The residue that gives this site its character is an arginine, next to last in the target chain: a long, positively charged side chain at the end of a helix, with oily neighbours beside it and acidic residues within reach. The target is an ANTAR domain-containing protein from Dehalococcoidia bacterium, and ANTAR domains are best known as RNA-binding modules. The binder is an antibody Fv, a heavy-chain and a light-chain variable domain. Both the structures and the outcomes described here were computed from models of the two partners together; nothing was measured.

Target sequence: MKGNTEPRTTETGRLMTTDDLLQALNQVTSTADARALLSRAMRVTGARQHRQLQLSELVQMCEALAVEGGAIQKVAEEIAMSALRD

Starting binder, heavy chain then light chain: VH: EVKLEESGGGLVQAGGSMKLSCVASGFDFERYFMNWVRQSPEKGLEWVAEISIKAFGGATHYAESVKGRFSISRDDSRSTVYLQMNNLRAEDTGIYYCTRPISVFKTALKYWGQGTSVTVSS VL: DIVLTQSPASLAVSPGQRATISCRPSESVDKEGLKFMNWFQQKPGQPPKLLIYAASNLASGVPARFTGSGSGTDFSLNIHPMEEDDIAMYFCQQSRRVHSTFGGGTKLEIK

Predicted complex (target, then binder):
Amino acid sequence: MKGNTEPRTTETGRLMTTDDLLQALNQVTSTADARALLSRAMRVTGARQHRQLQLSELVQMCEALAVEGGAIQKVAEEIAMSALRD
Amino acid sequence: EVKLEESGGGLVQAGGSMKLSCVASGFDFERYFMNWVRQSPEKGLEWVAEISIKAFGGATHYAESVKGRFSISRDDSRSTVYLQMNNLRAEDTGIYYCTRPISVFKTALKYWGQGTSVTVSS
Amino acid sequence: DIVLTQSPASLAVSPGQRATISCRPSESVDKEGLKFMNWFQQKPGQPPKLLIYAASNLASGVPARFTGSGSGTDFSLNIHPMEEDDIAMYFCQQSRRVHSTFGGGTKLEIK
């Protein structure tokens, strides 16, 4: 995956937040559905709304989202791969 | 049940070529990276090559010892990954395993075939 | 490439006792708290079997007497209590880089 999912660098840029995940999900489903999916993933993982996600939290969120399959799974896997691989 | 079955090994003369195949079943093959790992008594376990999925561009990566000589490819319609080995050397002798990670999220190589033996005679 | 120095090369342990195997990468295999160290068991004539992933997570179907620990450049596999079924070769593997590497192995025997 190329593009907008490079959340962390040695720069002083920000880590991805749950809002960044919402924006990514909203590219492939409705805002209402994206919010519902995020809410469930946050309950499963314990991630907090609007906070920067540590790498382990981001990967856990993506793994929980990927359970949905289809386009949601693809987006979640692309984000996780971008974050995990150098 | 995940299954990986390698084939195509055997005896080959140094400088020769050989193509290995690995047929996969029990999972959605096109959604997983695939790897080759080899093993010999002299060098132990060595990662050889990786191929990404088509959705991520199908990128390939190789161990330095095989770069330029080996080529990994996949055919998703046949659930098969290949390793084309050219200009073989004695040090390429070993058991070649087809392997798959747990997932995109968990990169440990959990699933292994039985291996296929490659012997390069000098 | 990240070199994994595994020690000891050979270890004999009495049944019921503790076996400890060390793996030391030439550079950290951590990324922001994630630990890309995996452990494998291999018996003669078989492919490697995953025991531990991400330094300390037990793979499905693996007995709880196997434990993994460590971080950065210092990792351990612990087997307690040692059983006859545990006679095997053991390998560590880093998956921090695409160019994955393996330790040289530890032969575990009954004393």

Residues are numbered sequentially along each chain as shown. The arginine is the target's Arg85. Around it lie the target's Met81 and Leu84, the acidic Glu77 and Glu78, and the terminal Asp86. Farther off, the target offers a pocket lined by Val59, Cys62, Glu63, Ala66 and Ala80, and a loop edge at Leu55 and Ser56. In the starting model, the heavy-chain loops covered the helix and pocket, while the light chain covered the loop edge and Asp86.

## Trial 1: heavy-chain 105 and 106

The mutations were heavy-chain Phe105→Leu/Lys106→Glu, in the third heavy-chain loop. The pair ranked far lower than the starting design, which remained the running best. Heavy-chain Phe105 had filled the pocket formed by the target's Val59, Cys62, Glu63, Ala66, Glu77 and Ala80, and heavy-chain Lys106 had formed a salt bridge with the target's Glu63. The variant gave no pose reliable enough to read new contacts from. A likely problem is charge, since Glu106 would set a negative group near the target's negative Glu63, but the two mutations were not separated.

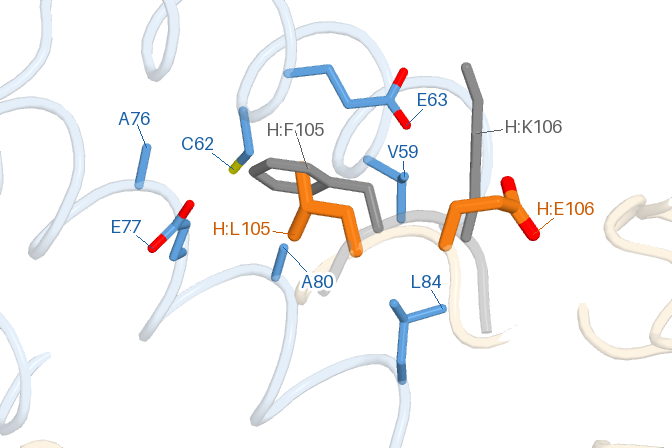
Heavy-chain Phe105→Leu/Lys106→Glu near target residues Val59, Cys62, Glu63, Glu77 and Ala80, with the old side chains in gray, the new ones in orange and the target's residues in blue. Throughout, dashed lines are the polar contacts of just the one model drawn; some don't hold up in repeat predictions, and the text doesn't count them.

## Trial 2: light-chain 31 and 32

Here the first light-chain loop carried Lys31→Gln/Glu32→Leu. This was a large predicted loss, and the starting design stayed in place. Light-chain Lys31 had lain against the target's Leu55, hydrogen-bonded to the backbone of Ala83 and formed a salt bridge with Asp86; light-chain Glu32 had also rested on Leu55. The model of the variant was too uncertain to show what replaced these contacts. Gln31 is neutral and could not keep the salt bridge with the target's Asp86, which may explain part of the drop.

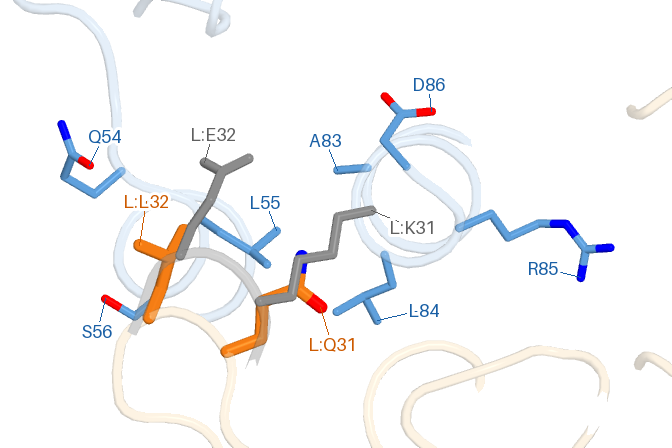
Light-chain Lys31→Gln/Glu32→Leu near target residues Leu55, Ser56, Ala83 and Asp86.

## Trial 3: heavy-chain 31 and light-chain 31

Heavy-chain Arg31→Asn was combined with light-chain Lys31→Ile. Together they were predicted to be strongly harmful, so the running best did not change. Heavy-chain Arg31, in the first heavy-chain loop, had paired with the target's Glu77 despite having the like-charged Lys74 close by. Light-chain Lys31 had made the contacts with Leu55, Ala83 and Asp86 described above. No dependable pose emerged for the variant. Both mutations removed a positive charge facing an acidic target residue, a plausible reason for the fall, though their shares cannot be divided.

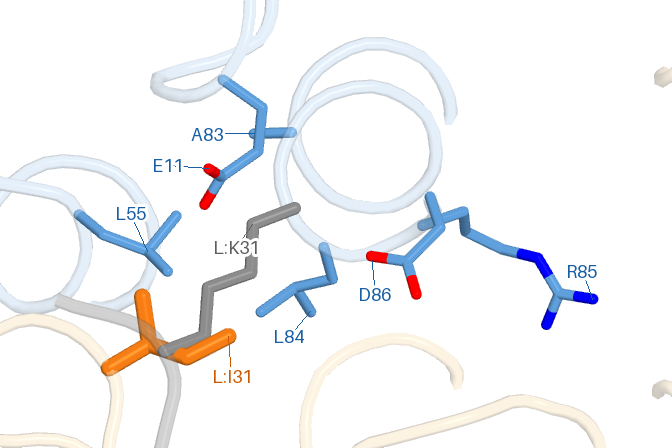
Light-chain Lys31→Ile near target residues Leu55, Ala83, Leu84 and Asp86.

## Trial 4: heavy-chain 31 and 50

The mutations were heavy-chain Arg31→Ala/Glu50→Gln, one in the first loop and one in the second. The variant ranked far below the running best, still the starting design. Before the change, heavy-chain Arg31 paired with the target's Glu77 and heavy-chain Glu50 with the target's Arg85. Afterwards the modelled pose shifted, and neither Ala31 nor Gln50 held a lasting contact with the target. Both salt bridges had lost their charged partner on the binder, which probably weakened the predicted hold on this face.

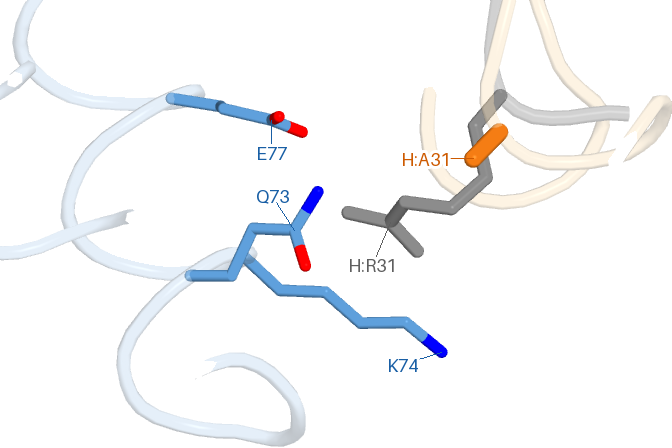
Heavy-chain Arg31→Ala near target residues Gln73, Lys74 and Glu77.

## Trial 5: heavy-chain 31 and 50

The same two positions now carried heavy-chain Arg31→Gln/Glu50→Tyr. Again the pair was predicted to impair binding severely, and nothing was carried forward. The starting side chains had offered opposite charges to the target's Glu77 and Arg85. Gln31 and Tyr50 are both polar but uncharged, and the variant's pose could not be trusted. Polarity alone seems a poor substitute for charge here, although both positions changed at once.

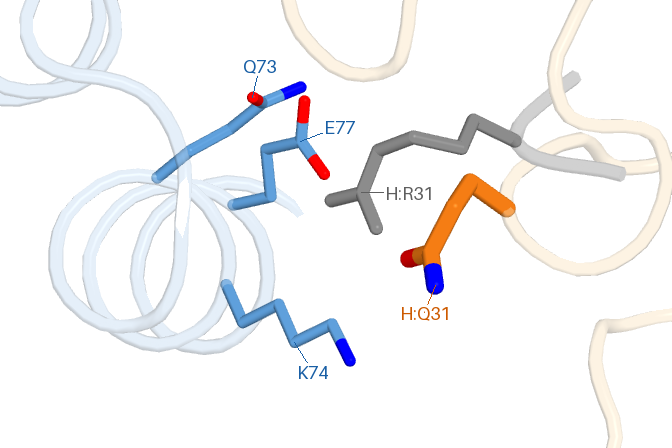
Heavy-chain Arg31→Gln near target residues Gln73, Lys74 and Glu77.

## Trial 6: heavy-chain 56 and 105

This trial joined heavy-chain Phe56→Ala in the second loop to heavy-chain Phe105→Tyr in the third. The result was a plain predicted loss, and the starting design remained the running best. Heavy-chain Phe56 had covered the target's Glu77, Glu78 and Met81, whereas Ala56 reached only Met81. Tyr105 kept most of the pocket but gave up contact with the target's Glu77. The small Ala56 side chain leaves less surface to bury, a likely contributor, while the effect of the added hydroxyl on residue 105 remains unresolved.

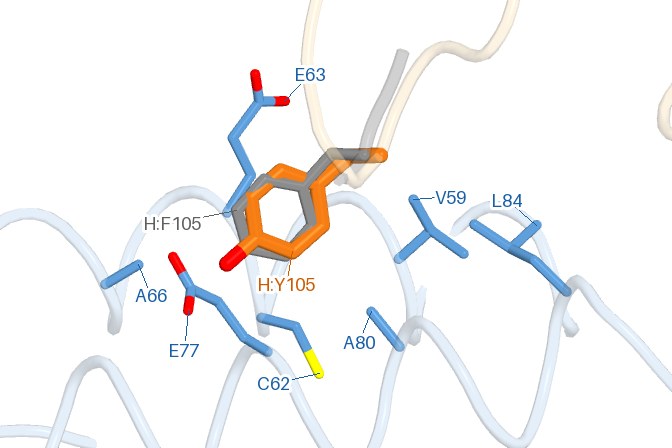
Heavy-chain Phe105→Tyr near target residues Val59, Cys62, Glu63, Ala66, Glu77 and Ala80.

## Trial 7: heavy-chain 56 and light-chain 97

Heavy-chain Phe56→Leu was tried with light-chain Arg97→His, in the third light-chain loop. The pair ranked higher than the starting design, so both mutations were carried forward in a new running best. Leu56 still covered the target's Glu77, Glu78 and Met81, just as the phenylalanine had. His97 exchanged the arginine's salt bridge with the target's Asp86 for a hydrogen bond. Leucine is oily and large enough to keep the contact with Met81, which fits the result, but the contacts do not show which mutation brought the gain.

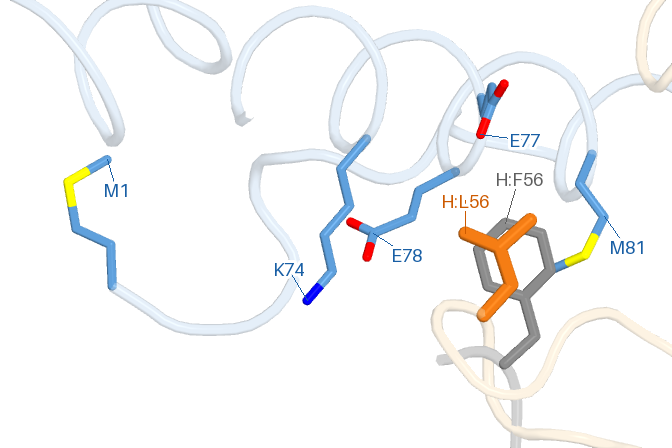
Heavy-chain Phe56→Leu near target residues Lys74, Glu77, Glu78 and Met81.

## Trial 8: heavy-chain 55 and light-chain 31

Next came heavy-chain Ala55→Trp with light-chain Lys31→Tyr. It was a large predicted loss, and the running best from trial 7 stood. Heavy-chain Ala55 had only grazed the target's Lys74 and Glu78; Trp55 settled against Lys74. Light-chain Lys31, which in this running best touched only Leu55 on the target, was replaced by a tyrosine that kept that contact. Elsewhere, light-chain Arg96 lost its salt bridge with the target's Asp86. That lost charge pairing may have contributed, but the contacts do not account for so large a drop.

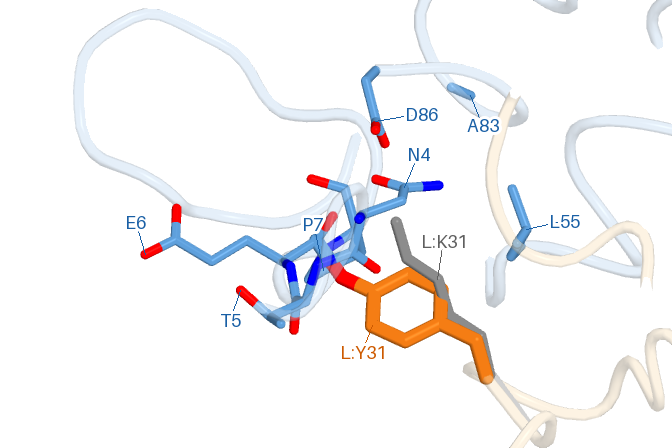
Light-chain Lys31→Tyr near target residues Leu55, Ala83 and Asp86.

## Trial 9: heavy-chain 52 and light-chain 31

Heavy-chain Ser52→Gly was paired with light-chain Lys31→Glu. The variant ranked far lower, leaving the running best unchanged. Heavy-chain Ser52 had made only a marginal contact with the target's Met81, and light-chain Lys31 had rested on Leu55. The modelled pose was too unsure to reveal any new contacts. Glu31 reverses the charge close to the target's acidic Asp86, so repulsion is a reasonable suspect, without ruling out a part for Gly52.

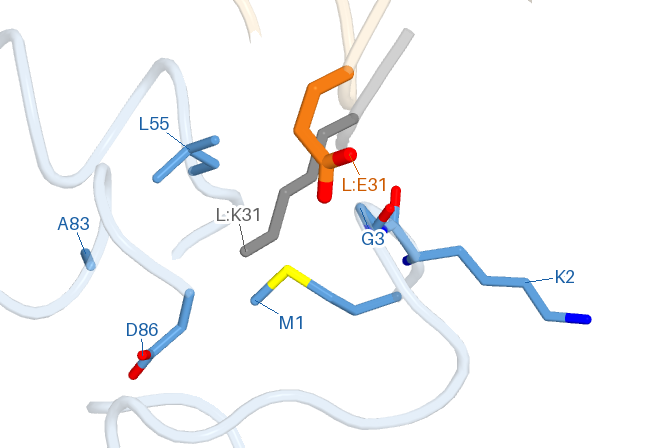
Light-chain Lys31→Glu near target residues Leu55, Ala83 and Asp86.

## Trial 10: heavy-chain 104 and 107

Two positions in the third heavy-chain loop changed together: Val104→Pro/Thr107→Ile. They were predicted to improve binding, and both joined the running best. Pro104 touched the target's Met81 as well as Glu77, where valine had reached only Glu77. Ile107 rested firmly on the target's Leu84, which threonine had scarcely met. Light-chain Glu32 gained a hydrogen bond from its backbone to the target's Ser56, and light-chain Val98 came to rest on Arg85. Against that, heavy-chain Phe105 lost Val59 and light-chain Arg96 lost its salt bridge with Asp86. Oily isoleucine suits Leu84 better than polar threonine, a likely part of the gain, though proline's share is unknown.

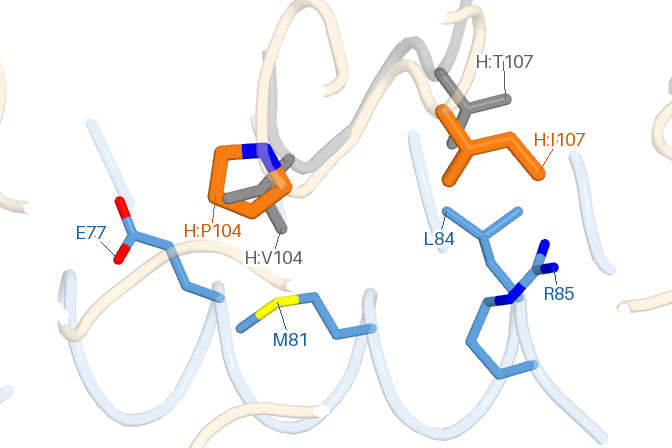
Heavy-chain Val104→Pro/Thr107→Ile near target residues Glu77, Met81, Leu84 and Arg85.

## Trial 11: heavy-chain 31 and light-chain 34

The mutations were heavy-chain Arg31→Leu and light-chain Leu34→Ile. They were predicted to be very harmful together, and the running best from trial 10 was kept. Heavy-chain Arg31 had lain along the target's Lys74 and paired with Glu77, while light-chain Leu34 had sat on Leu55 and Ser56. The variant adopted a different pose: Leu31 moved to the target's Met81, Leu84 and Arg85, and Ile34 to Arg40, Ala64 and Val67. Without its positive charge, residue 31 could no longer pair with Glu77, which may have helped release the original arrangement.

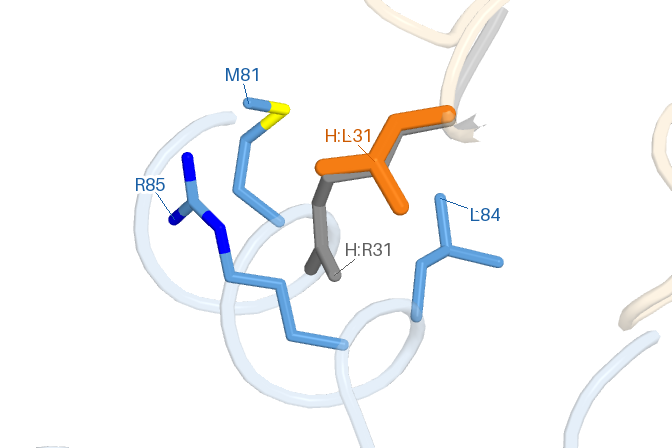
Heavy-chain Arg31→Leu, with the old binder laid onto the new pose, near target residues Met81, Leu84 and Arg85.

## Trial 12: light-chain 57 and 98

Light-chain Asn57→Lys, in the second loop, was combined with light-chain Val98→Ile, in the third. The pair was predicted to be harmless, ranking about level with the running best, which was retained. Neither Asn57 nor Lys57 held a steady contact with the target. Ile98 lay against the target's Arg85 just as Val98 had. Valine and isoleucine are similar oily side chains, so the unchanged contact and the level ranking agree.

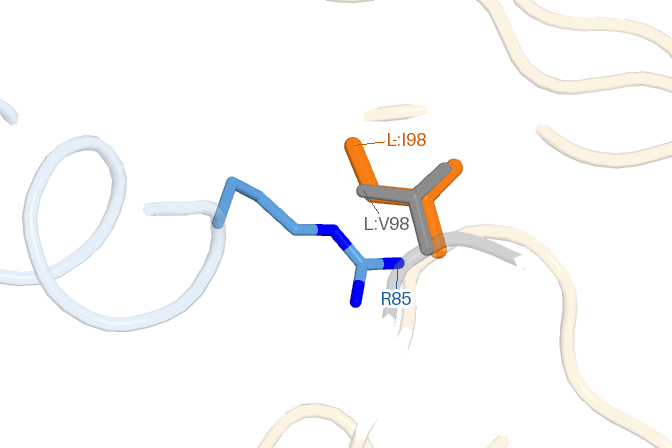
Light-chain Val98→Ile near target residue Arg85.

## Trial 13: heavy-chain 33 and light-chain 98

Heavy-chain Phe33→Pro, in the first loop, was tried with light-chain Val98→Ile. This ranked far lower, and neither mutation was kept. Heavy-chain Phe33 had covered the target's Met81 and Arg85, while light-chain Val98 had touched Arg85. The variant yielded no pose firm enough to interpret. Since Ile98 had been harmless alongside Lys57, suspicion falls on Pro33, which lacks the broad aromatic face of phenylalanine, though the two were never tested apart.

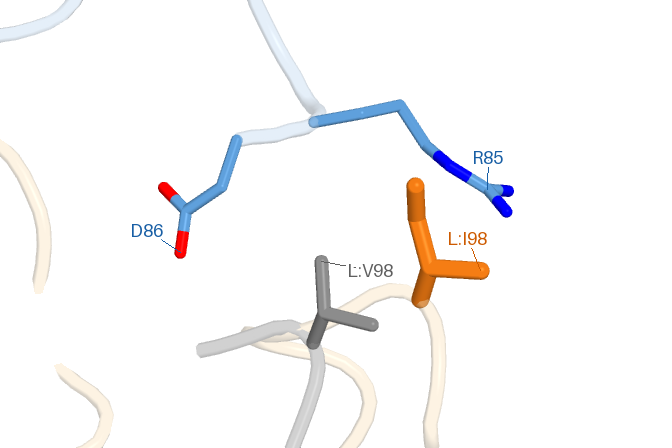
Light-chain Val98→Ile near target residues Arg85 and Asp86.

## Trial 14: heavy-chain 101 and light-chain 57

This time heavy-chain Pro101→Asp accompanied light-chain Asn57→Lys. A severe predicted loss followed, and the running best was still the design from trial 10. Neither original side chain had a steady contact with the target, and the variant's pose was too uncertain to supply new ones. Lys57 had been tolerated beside Ile98, which directs attention to Asp101 or to the combination. The contacts themselves offer no explanation.

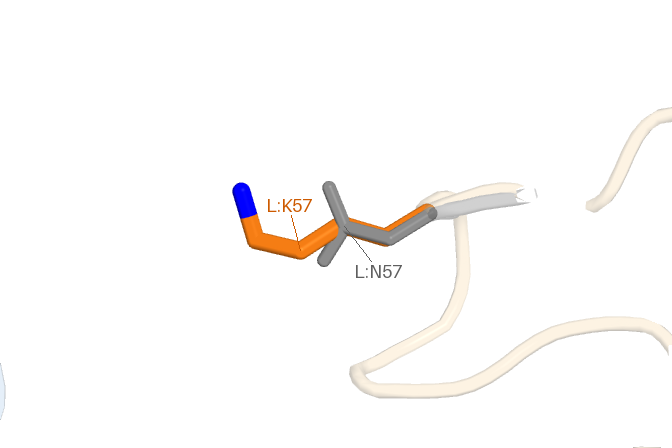
Light-chain Asn57→Lys, with the variant laid onto the earlier design's pose and no target residue close enough to be drawn.

## Trial 15: heavy-chain 33 and 104

Heavy-chain Phe33→Glu was joined to heavy-chain Pro104→Val, which restored the starting residue at 104. The pair was predicted to impair binding greatly, so the running best held. Glu33 formed a salt bridge with the target's Arg85 but lost Met81, which phenylalanine had covered. Val104 still touched Glu77 and Met81. Contacts also disappeared between heavy-chain Leu56 and Glu78, heavy-chain Phe105 and Ala76, and light-chain Glu32 and Gln54. A charged side chain is a poor match for oily Met81, so the extra salt bridge may not have repaid the lost aromatic cover.

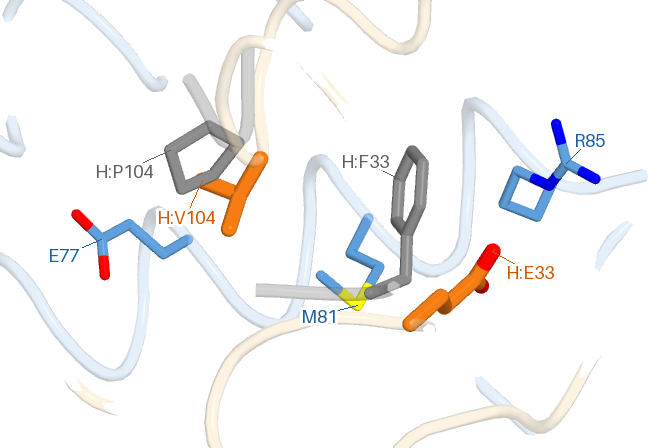
Heavy-chain Phe33→Glu/Pro104→Val near target residues Glu77, Met81 and Arg85.

## Trial 16: heavy-chain 107 and light-chain 34

Heavy-chain Ile107→Leu and light-chain Leu34→Trp were introduced together. The variant ranked far below the running best, which did not change. Leu107 left the target's Leu84 for Arg85. Trp34 kept Leu55 and Ser56 and added Val59 and Leu84. Heavy-chain Phe105 gained Met81 but lost Cys62, heavy-chain Lys106 lay closer along Glu63, and heavy-chain Leu56 and Pro104 lost Glu78 and Met81 respectively. Tryptophan's bulk may have disturbed the fit, but with contacts both won and lost, the size of the drop remains unexplained.

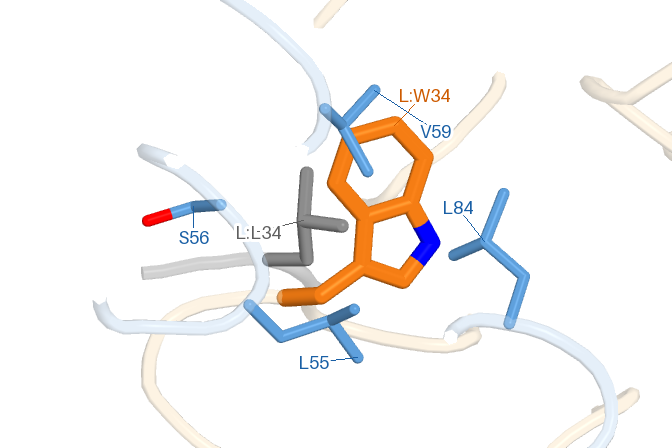
Light-chain Leu34→Trp near target residues Leu55, Ser56, Val59 and Leu84.

## Trial 17: heavy-chain 33 and 53

The mutations were heavy-chain Phe33→Tyr/Ile53→Gln. They brought a clear predicted loss, and the running best stayed put. Tyr33 kept phenylalanine's contacts with the target's Met81 and Arg85. Gln53, in the second loop, hardly met Met81, where isoleucine had sat snugly. Heavy-chain Phe105 regained Val59, and light-chain Lys31 and Arg96 both formed salt bridges with Asp86, yet the ranking still fell. Polar glutamine suits oily Met81 less well than isoleucine, a probable contributor, although Tyr33 cannot be cleared.

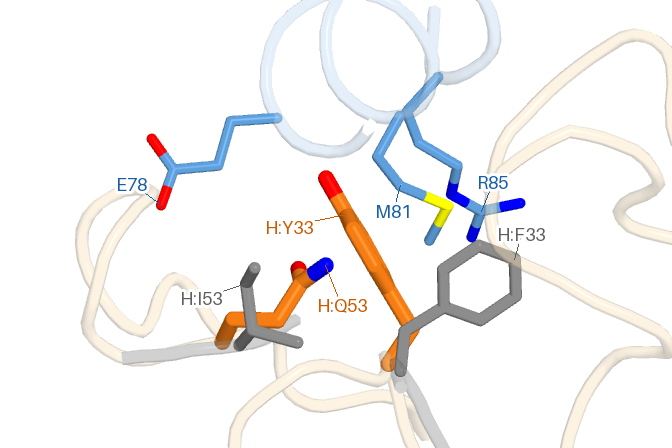
Heavy-chain Phe33→Tyr/Ile53→Gln near target residues Glu78, Met81 and Arg85.

## Trial 18: heavy-chain 101 and 106

Heavy-chain Pro101→Asp returned, now with heavy-chain Lys106→Val. The pair ranked higher than the running best and replaced it, with both mutations carried forward. Asp101 formed a salt bridge with the target's Arg85, where proline had no steady contact. Val106 gave up lysine's salt bridge with Glu63 and only skimmed Leu84. Heavy-chain Phe105 regained Val59 but lost Ala76, and heavy-chain Ile107 extended to Arg85 as light-chain Val98 left it. The new pairing of opposite charges at Arg85 is a likely source of the gain. Why Asp101 fared so differently beside Lys57 is not clear from the contacts.

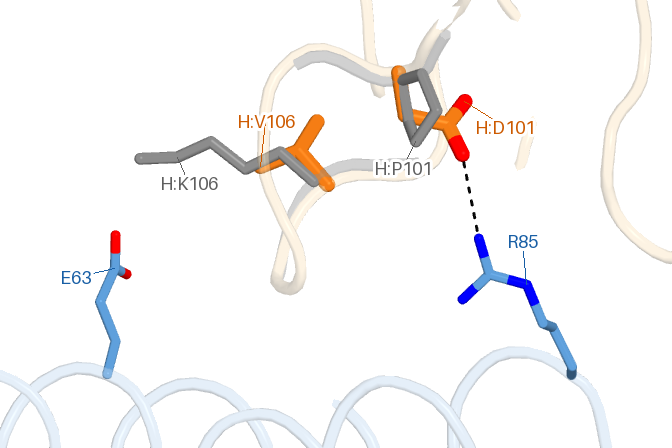
Heavy-chain Pro101→Asp/Lys106→Val near target residues Glu63 and Arg85.

## The final design

The design from trial 18 was the overall best, and was predicted to rank far higher than the start. It carried heavy-chain Phe56→Leu/Pro101→Asp/Val104→Pro/Lys106→Val/Thr107→Ile and light-chain Arg97→His.

Final binder, heavy chain then light chain: VH: EVKLEESGGGLVQAGGSMKLSCVASGFDFERYFMNWVRQSPEKGLEWVAEISIKALGGATHYAESVKGRFSISRDDSRSTVYLQMNNLRAEDTGIYYCTRDISPFVIALKYWGQGTSVTVSS VL: DIVLTQSPASLAVSPGQRATISCRPSESVDKEGLKFMNWFQQKPGQPPKLLIYAASNLASGVPARFTGSGSGTDFSLNIHPMEEDDIAMYFCQQSRHVHSTFGGGTKLEIK

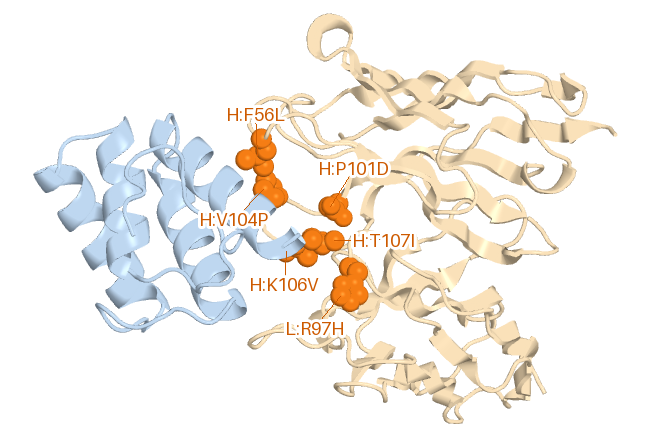
The whole final complex, with the target in pale blue, the binder in pale orange and the side chains that differ from the start shown as orange spheres.

## What this target wants from a binder

The predictions favor acidic side chains facing the target's Arg85. In the final model, heavy-chain Glu50 and Asp101 both paired with it. Neutral replacements at 50 fell far behind, always alongside a change at heavy-chain 31; Asp101 succeeded with Val106 but not with Lys57, so its value appears to depend on context.

They also favor a positive charge at heavy-chain 31, facing the target's Glu77 and Glu78. Asparagine, alanine, glutamine and leucine all ranked far lower there, each with a partner mutation. Light-chain Lys31, near Leu55 and Asp86, followed the same pattern: glutamine, isoleucine, tyrosine and glutamate all came with large predicted losses, again never alone.

Over the target's Met81 and Leu84, the predictions favor oily side chains: phenylalanine at heavy-chain 33, isoleucine at 53, leucine at 56 and isoleucine at 107. Phenylalanine at heavy-chain 105 looks best kept for the pocket around Val59, Cys62 and Ala66, and leucine at light-chain 34 for Leu55 and Ser56. Proline at heavy-chain 104 belonged to a favorable pair, but its own contribution is unproven.

What to avoid is a negative charge near the target's Glu63 or Asp86, a side chain as small as alanine at heavy-chain 56, and polar or charged replacements over Met81. Heavy-chain 106 did not need its lysine in the final design, since valine was accepted there alongside Asp101. Most of these lessons rest on paired mutations, so they are best read as leanings of the model, to be tested one position at a time.